# Fitting a nanobody to a dienelactone hydrolase domain

The target was a dienelactone hydrolase domain-containing protein, or possibly just one domain of it. The site combined a helical face with several neighbouring loops, and the binder was a 125-residue nanobody. All structures here were computed, as was every judgement of whether a swap raised, lowered or preserved binding; nothing was measured.

Target sequence: MLRETIDIPTSAGTAEAYVTRPDEHDHPGVLLYMDAIGIRPRLRDMADRIAGWGYVVMVPNLFYRDGTIDDLQPRVDLTVAGNREAFFAEAMPRVHALVPELAAADADIYVHRLQHLPGVRDSPIGCVGYCMGGALSLRSAGLHSNAVAAAASFHGGNLVTDAETSPHLIATRSRARLYLGHADNDPSMPRDKIAVLESAFESAGLLFVSKVYPEAAHGFTMADTPVYQEDGAERHFTALEDLFHHGLMQ

Starting nanobody: QVQLVESGGGSVQAGGSLRLSCAASGTISDLVMMGWFRQAPGKEREGVAALLLEFGLKYYADSVKGRFTVSLDNAKNTVYLQMNSLKPEDTALYYCAAAEDFPEEFFDPEEYDYWGQGTQVTVSA

The predicted pose of the binder on its target:
């Protein structure tokens, strides 16, 4: 497993990105959009696991305007009572500040950088995102429909909004195979919003799977939090591996 | 628009428990934060508990930490405040509040867009 942190120049600064790959050979590229906790050991482990299926995985620091990976990662055990709450109180301003226009401009840069990394195959890429990253994954699939052949959202928040930039609307432009793994107990994506998303995707003729993960809380894939659900996290990896195999290994 | 309706207030002796409910209706999918505030006679309105809805994260004022618990029943769109080990100092009118934008200060009433009518809690010595 080959691992590095690279610098991605942008008009607003330098975005660090974690890059992981199984070996020196050419592989399809995958863009992984982080959750609000950010790049830290758990997220690197998840990226490494995906790379182990035969991909070059790039994980950009979405909050590069706010600090480096080292500046922003949690300093305390998020499974200890109170620590996750304190961390999110500090992090949520970063989430709020990353408005759709800024996120879209950044995504253009991230897609381009991934496609031109040494050892990334000249072929369509995959996207996957967690929490806020789920929305970004769906939007990237729509905005970069010629580049993205597979995209997934897990415990995605606010995938259906009233804005023209709503992830569920932007995603209808996609030509990708899509997978959505929704958290069962997620106030930002209740069953009626899931139904709206599914109806829009069906009407647009998208190739997609949308599943609610039983009893899962928002963030259920993250083993470094109290909301971790091991069976749901393993199910998500199985679904993601299948999605990328069929969408990227053709 | 969001409507908030509190219930569950009442009178109890010190050491007792009460559970407050806040039923939310309307455009509730736009909400990011819900909270409980209280106002005792002659005092300013103060934050008690807050819930960051997307993540299920819970925040408490120091005066109630360990005694009060906020929770969400997503199926009923109802936020609860379980109040245990009640003290006479907890006597107040309790308000449910909700915000569409992320508050910079979780217990600042000015950060909240929607308010219930309040439910009275009285704790006798």
């Amino acid at each position: 497993m080959l691992r590095e942190t690279i610098d991605i120049p942008t008009s607003a600064g330098t975005a660090e990105a974690y890059v992981t790959r199984p070996d020196e050979h050419d592989h399809p590229g995958v863009l992984l959009y982080m959750d609000a906790i950010g790049i830290r050991p758990r997220l690197r482990d998840m990226a490494d696991r995906i790379a182990g299926w035969g991909y070059v995985v790039m994980v950009p620091n979405l909050f590069y305007r706010d600090g480096t990976i080292d500046d922003l990662q949690p300093r305390v055990d998020l499974t200890v009572a109170g620590n996750r709450e304190a961390f999110f109180a500090e992090a949520m301003p970063r989430v709020h500040a990353l408005v759709p226009e800024l996120a879209a401009a950044d995504a253009d840069i991230y897609v381009h950088r991934l496609q031109h990394l040494p050892g990334v195959r000249d072929s369509p890429i995959g996207c996957v995102g967690y929490c806020m990253g789920g929305a970004l994954s769906l939007r990237s699939a729509g905005l970069h429909s010629n580049a993205v052949a597979a995209a997934a959202s897990f415990h995605g928040g606010n995938l259906v909004t009233d804005a023209e930039t709503s992830p569920h609307l932007i995603a209808t432009r996609s030509r990708a195979r899509l997978y959505l793994g929704h958290a069962d107990n997620d106030p930002s994506m209740p069953r009626d919003k899931i139904a709206v998303l599914e109806s829009a995707f069906e009407s647009a003729g998208l190739l997609f799977v949308s599943k609610v993960y039983p009893e899962a809380a928002h963030g259920f894939t993250m083993a470094d939090t109290p909301v971790y659900q091991e069976d749901g996290a393993e199910r998500h990896f199985t679904a993601l591996e299948d999605l990328f195999h069929h969408g990227l290994m053709q | 628009q969001v409507q908030l309706v509190e219930s569950g207030g009442g009178s109890v002796q010190a050491g007792g428990s009460l559970r407050l409910s806040c039923a939310a209706s309307g455009t509730i999918s736009d909400l990011v934060m819900m909270g409980w505030f209280r106002q005792a006679p002659g005092k300013e309105r103060e934050g008690v508990a807050a819930l960051l809805l997307e993540f299920g994260l819970k925040y408490y004022a120091d005066s109630v930490k360990g005694r009060f618990t906020v929770s969400l029943d997503n199926a009923k769109n109802t936020v609860y405040l379980q109040m245990n080990s009640l003290k006479p100092e907890d006597t107040a009118l309790y308000y449910c509040a909700a915000a569409e934008d992320f508050p910079e200060e979780f217990f600042d009433p000015e950060e909240y867009d929607y308010w219930g009518q309040g439910t009275q809690v009285t704790v006798s010595a």

Residues are numbered sequentially along each chain, without an antibody numbering scheme. Each variant was built from and compared with the best design so far, called the reference.

## CDR2 and its neighbours

The first swap was G56L, in the binder's CDR2 loop, where Gly56 had no steady contact with the target. The variant was predicted to gain affinity. Leu56 packed against the target's Pro187, probably giving that nonpolar ring a partner that glycine could not supply. G56L entered the reference.

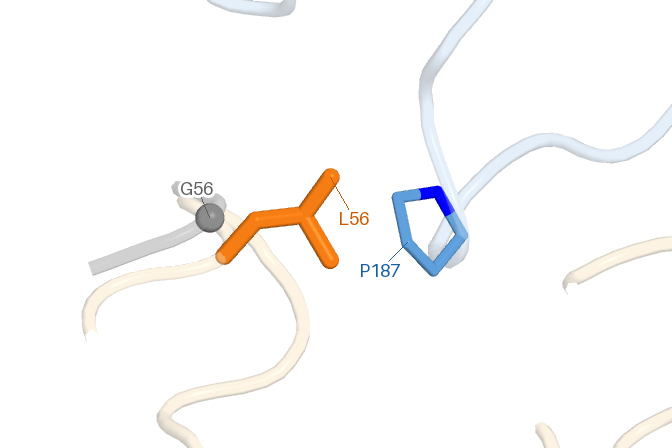
G56L beside target Pro187, with the old side chain gray, the new one orange and target residues blue, as in all close-ups. Here and below, any dashes link polar atoms that lie close in one sampled model; the discussion ignores those that don't recur across predictions.

Next door, F55M replaced a ring that lay against the target's Phe88, Met92, Cys131 and His218. In the model, the change seemed to do nothing for binding. Met55 retained only Phe88 and His218, suggesting that a flexible hydrophobic chain could stand in for the ring without matching every contact. Phe55 stayed.

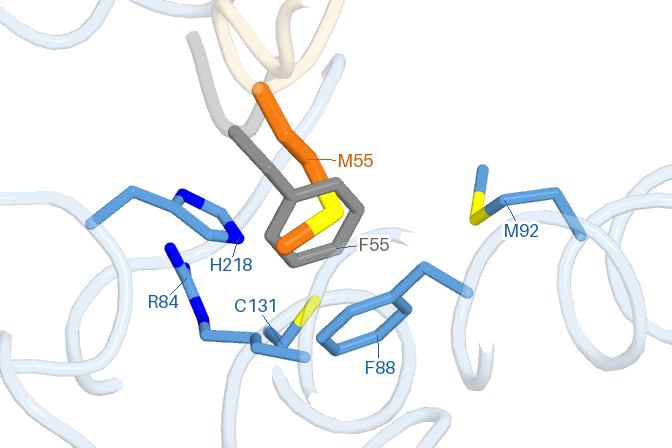
F55M with target Arg84, Phe88, Met92, Cys131 and His218.

E54Y and F55R together altered that ring and the binder's Glu54, which touched target Ser188 and hydrogen-bonded to His218. Relative to the reference, the pair was predicted to disfavor complex formation strongly. No reliable placement on the target emerged, and the variant was dropped. Putting a charge among largely nonpolar neighbours may have been costly, although the bulky tyrosine could also have been responsible.

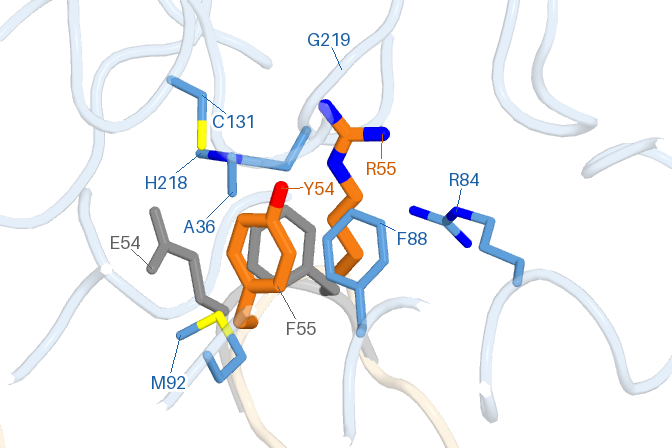
E54Y and F55R laid onto the reference pose, near target Phe88, Met92, Cys131 and His218.

E54G and F55V put smaller residues at the same two positions facing His218. On this prediction, they would make binding much weaker. The model could not settle on a complex, perhaps because glycine lost the hydrogen bond and valine lacked the reach of phenylalanine or methionine. Neither was kept.

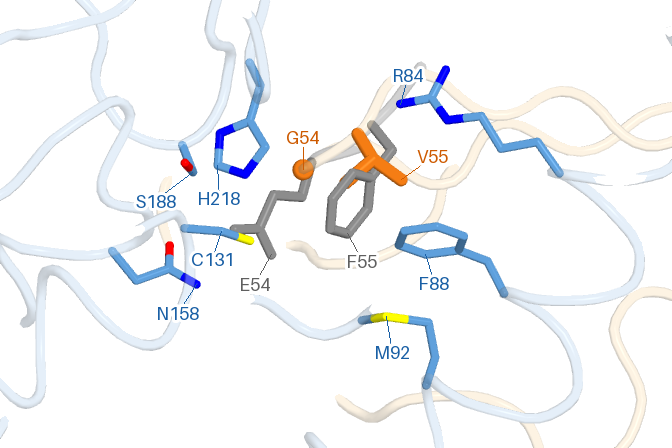
E54G and F55V with target Phe88, Met92, Ser188 and His218.

L57R was paired with F106V in CDR3. Binder Leu57 had rested on the target's helical Arg84, Glu85 and Phe88, and Phe106 on Ala89. Against the target, the swaps made for a far worse predicted binder, with no dependable pose, and were discarded. Arginine might have been repelled by Arg84, or valine might have fallen short of Ala89.

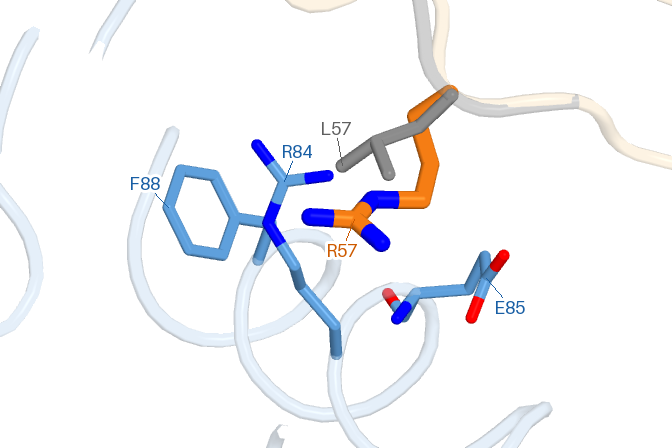
L57R laid onto the reference pose, beside target Arg84, Glu85 and Phe88.

## CDR1, CDR3 and the helical face

V32Y enlarged a CDR1 residue touching target His96, while F55Y added a hydroxyl to the ring between Phe88, Met92, Cys131 and His218. The prediction was that this variant might well bind more tightly than the reference. Both tyrosines kept their predecessors' partners, and binder Ser29 newly met target Ser188 and Pro190. A small adjustment of CDR1 may have helped, but neither swap could be credited alone. Both were carried forward.

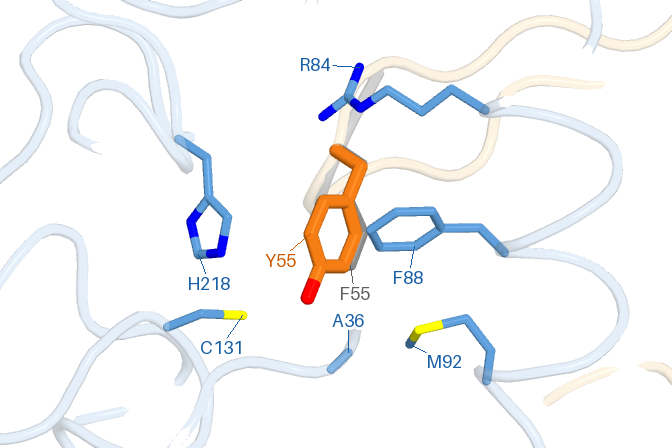
F55Y among target Phe88, Met92, Cys131 and His218.

In CDR3, F102Y modified a ring lying across the target's Met92, Pro93 and His96. The variant was expected to keep its affinity. Tyr102 preserved that packing and added a hydrogen bond to the backbone of Ala89. Such a bond may merely repay the cost of stripping water from both partners. The reference retained Phe102.

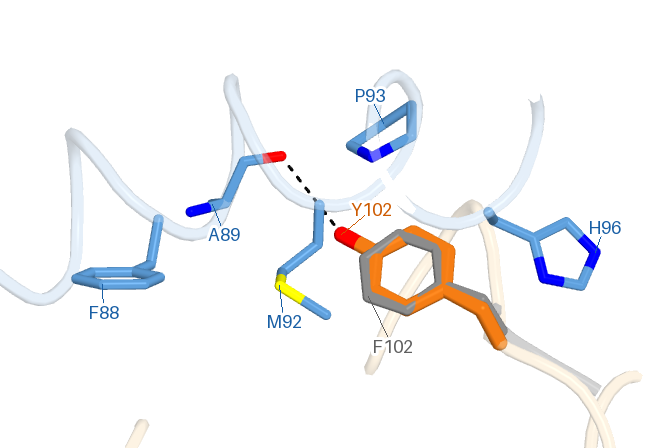
F102Y with target Ala89, Met92, Pro93 and His96.

F102Y was then combined with I28L, at a CDR1 position with no lasting target contact. The change seemed to do nothing to computed binding. Tyr102 repeated its packing and hydrogen bond, while Leu28 only grazed target Pro187, apparently too lightly to matter. The reference stood.

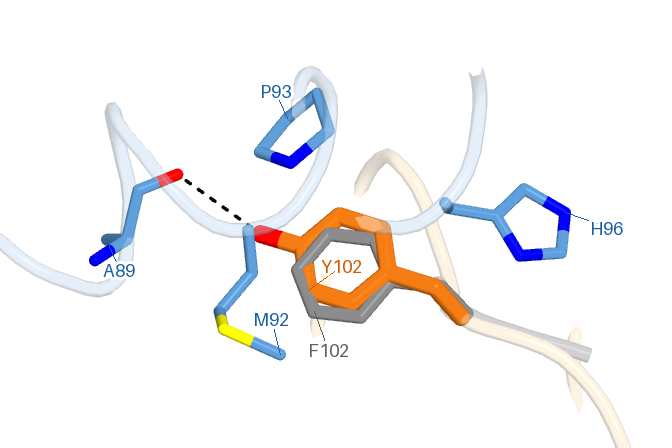
F102Y beside target Ala89, Met92, Pro93 and His96.

Another variant joined F102Y to E104K and E111K, reversing two CDR3 charges that had no steady target partner. The three were predicted to leave complex formation essentially unaffected. Tyr102 packed as before, without the hydrogen bond, and neither lysine engaged the target, which probably explained the indifference to charge. None was adopted.

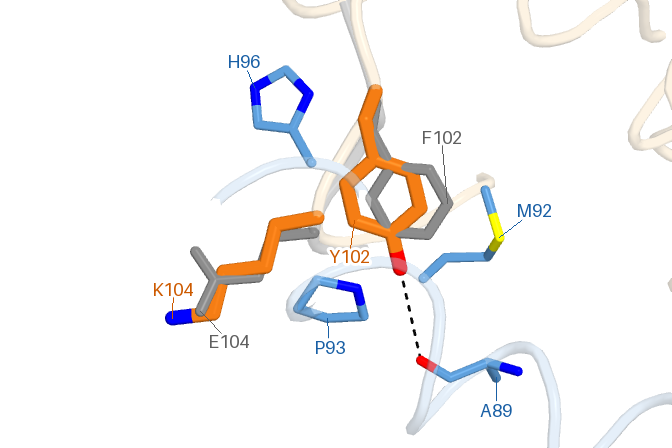
F102Y and E104K with target Ala89, Met92, Pro93 and His96.

K58A shortened a CDR2 side chain that brushed target Glu85, and F106Y altered the ring resting on Ala89. On this prediction, the pair would make binding stronger. Ala58 still brushed Glu85, and Tyr106 made only glancing contact with Phe88, Ala89 and Met92. These contacts did not explain the gain. Both swaps joined the reference.

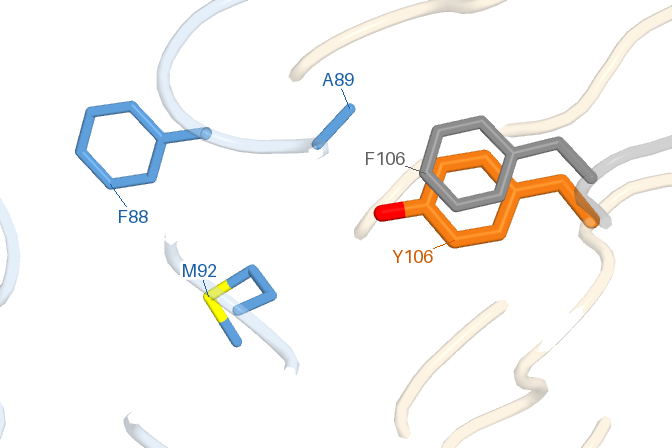
F106Y near target Phe88, Ala89 and Met92.

## Across the helices and loops

E54I, L56I and L57N changed three CDR2 residues at once. Glu54 had by now been hydrogen-bonding to target Asn158 and His218, Leu56 covered Pro187, and Leu57 lay on Arg84, Glu85 and Phe88. The result was a much worse binder in the calculation, lacking a credible pose, and it was set aside. Two beta-branched isoleucines may have strained the loop, or polar asparagine may have been a poor partner for Phe88.

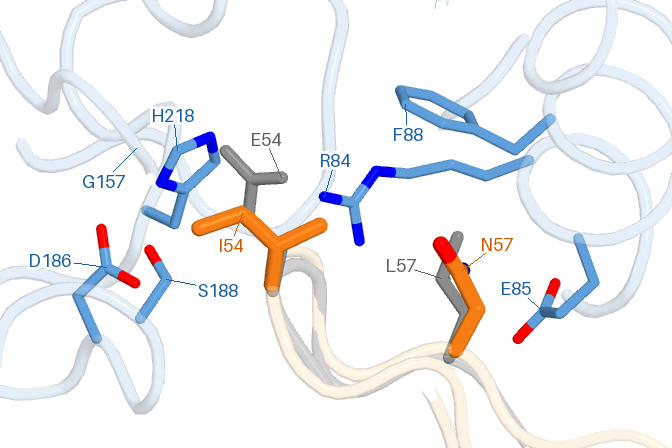
E54I and L57N laid onto the reference pose, with target Arg84, Glu85, Phe88 and His218.

Y32V returned the residue facing target His96 to valine. It came with Y59P in CDR2, where Tyr59 packed on Glu85 and Ala89 and hydrogen-bonded to the Glu85 backbone. This variant was predicted to bind far less tightly, and no convincing complex formed. Since earlier designs had accommodated Val32, suspicion fell mainly on proline, which could not make that bond and might have distorted the binder's backbone. Both tyrosines stayed.

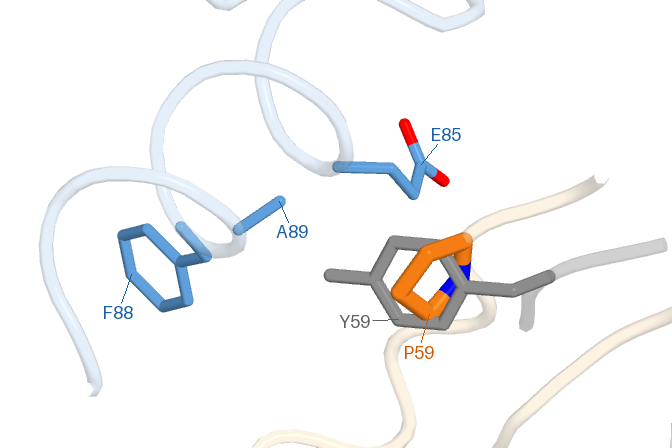
Y59P beside target Glu85, Phe88 and Ala89.

Y32S and F102G removed two binder rings, one against target His96 and the other across Met92, Pro93 and His96. The variant suffered a large loss of predicted affinity. Its position on the target was uncertain, plausibly because so little remained to cover this helical patch. It was not retained.

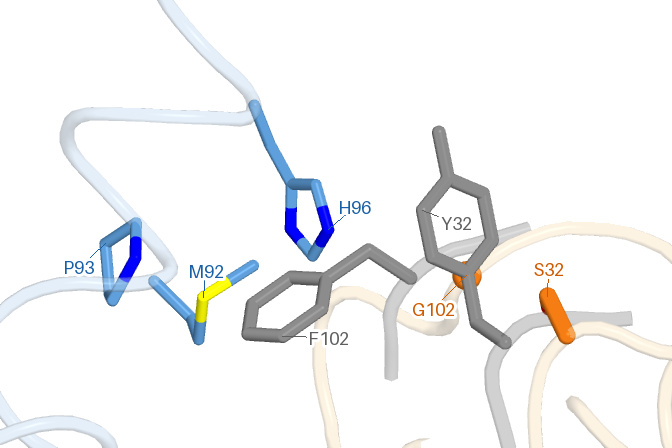
Y32S and F102G with target Met92, Pro93 and His96.

L57D made the residue on target Arg84, Glu85 and Phe88 acidic, while F102W enlarged the ring on Met92, Pro93 and His96. The change seemed to hurt modelled binding badly. With no trustworthy pose, the cause remained open: aspartate may have been repelled by Glu85, or tryptophan may have been too large. The reference was unchanged.

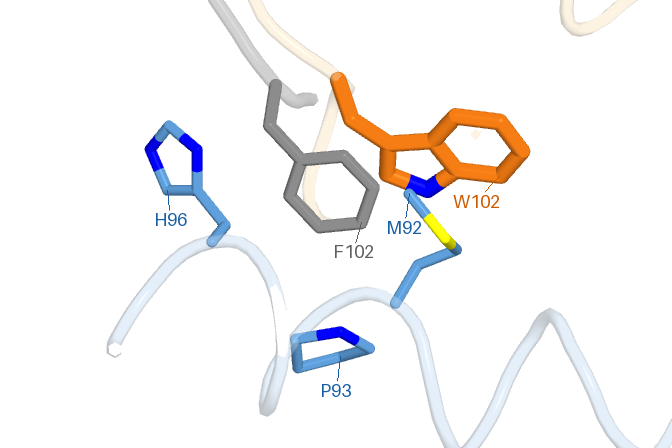
F102W laid onto the reference pose, against target Met92, Pro93 and His96.

Y32W enlarged the ring beside target His96, and L53G removed a CDR2 side chain that only skimmed Pro187. Relative to the reference, they were predicted to disfavor complex formation sharply. No clear binding arrangement was found, and both were dropped. Tryptophan could have crowded the interface, or Leu53 could have been supporting the shape of its loop.

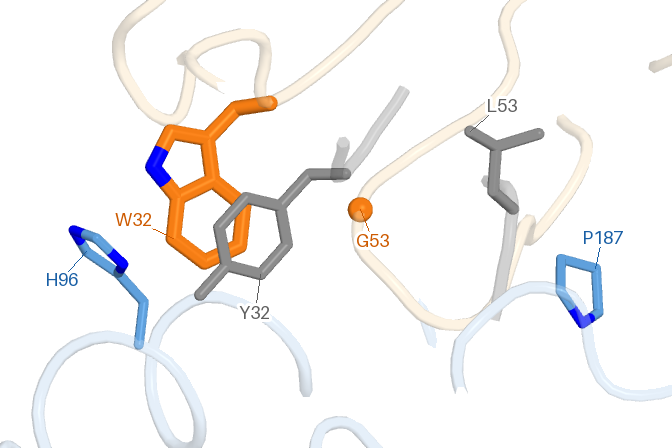
Y32W and L53G with target His96 and Pro187.

Y32F took the hydroxyl from the ring at target His96, E54M replaced the glutamate bonded to Asn158 and His218, and P103V changed a CDR3 residue without steady target contact. On this prediction, the three would make binding stronger. Phe32 now packed on Met92, and Met54 on Gly157, Asn158 and His218. Val103 remained unengaged, while binder Tyr106 settled onto Ala89. Nonpolar packing may have outweighed the lost hydrogen bonds, though no swap was tested alone. All three were kept.

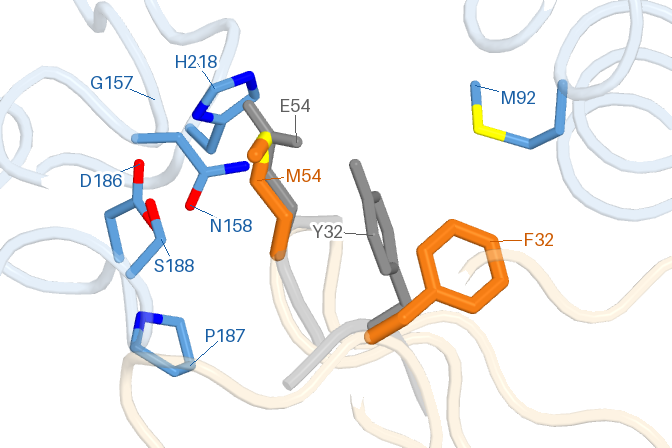
Y32F and E54M with target Met92, Gly157, Asn158 and His218.

## What the target wants

That last variant was the best overall, with a confidently modelled interface and far better predicted binding than the start. It carried V32F, E54M, F55Y, G56L, K58A, P103V and F106Y.

Final nanobody: QVQLVESGGGSVQAGGSLRLSCAASGTISDLFMMGWFRQAPGKEREGVAALLLMYLLAYYADSVKGRFTVSLDNAKNTVYLQMNSLKPEDTALYYCAAAEDFVEEYFDPEEYDYWGQGTQVTVSA

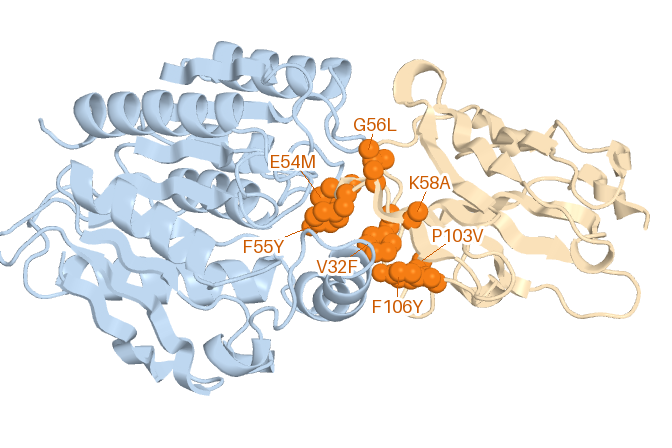
The final complex, with the target pale blue, the binder pale orange and side chains that differ from the start as orange spheres.

The predictions favored a largely hydrophobic CDR2. Leucine at binder position 56, against target Pro187, was the only gain traced to a single swap. Position 55, between Phe88 and His218, accepted phenylalanine, tyrosine or methionine. Position 54 accepted a long chain without beta-branching, glutamate or methionine, beside His218. Leu57 and Tyr59 held the helix around Glu85.

Around target Met92, the models favored moderate aromatic rings: phenylalanine or tyrosine at binder positions 32 and 102, and tyrosine at 106 on Ala89. Binder Leu52 also covered Met92, and framework Leu72 and Asn74 met Pro187. In the final model, binder Ser29 and Asp30 added a hydrogen bond and a salt bridge, respectively, to target Lys193.

Extra hydrogen bonding at 102 and charge reversal at 104 and 111 brought no predicted benefit. The predictions argued against arginine at 55, charged or polar residues at 57, proline at 59, tryptophan at 32 or 102, and glycine at 53, 54 or 102. Each appeared only alongside other swaps, so these remained cautions about combinations, with no single culprit established.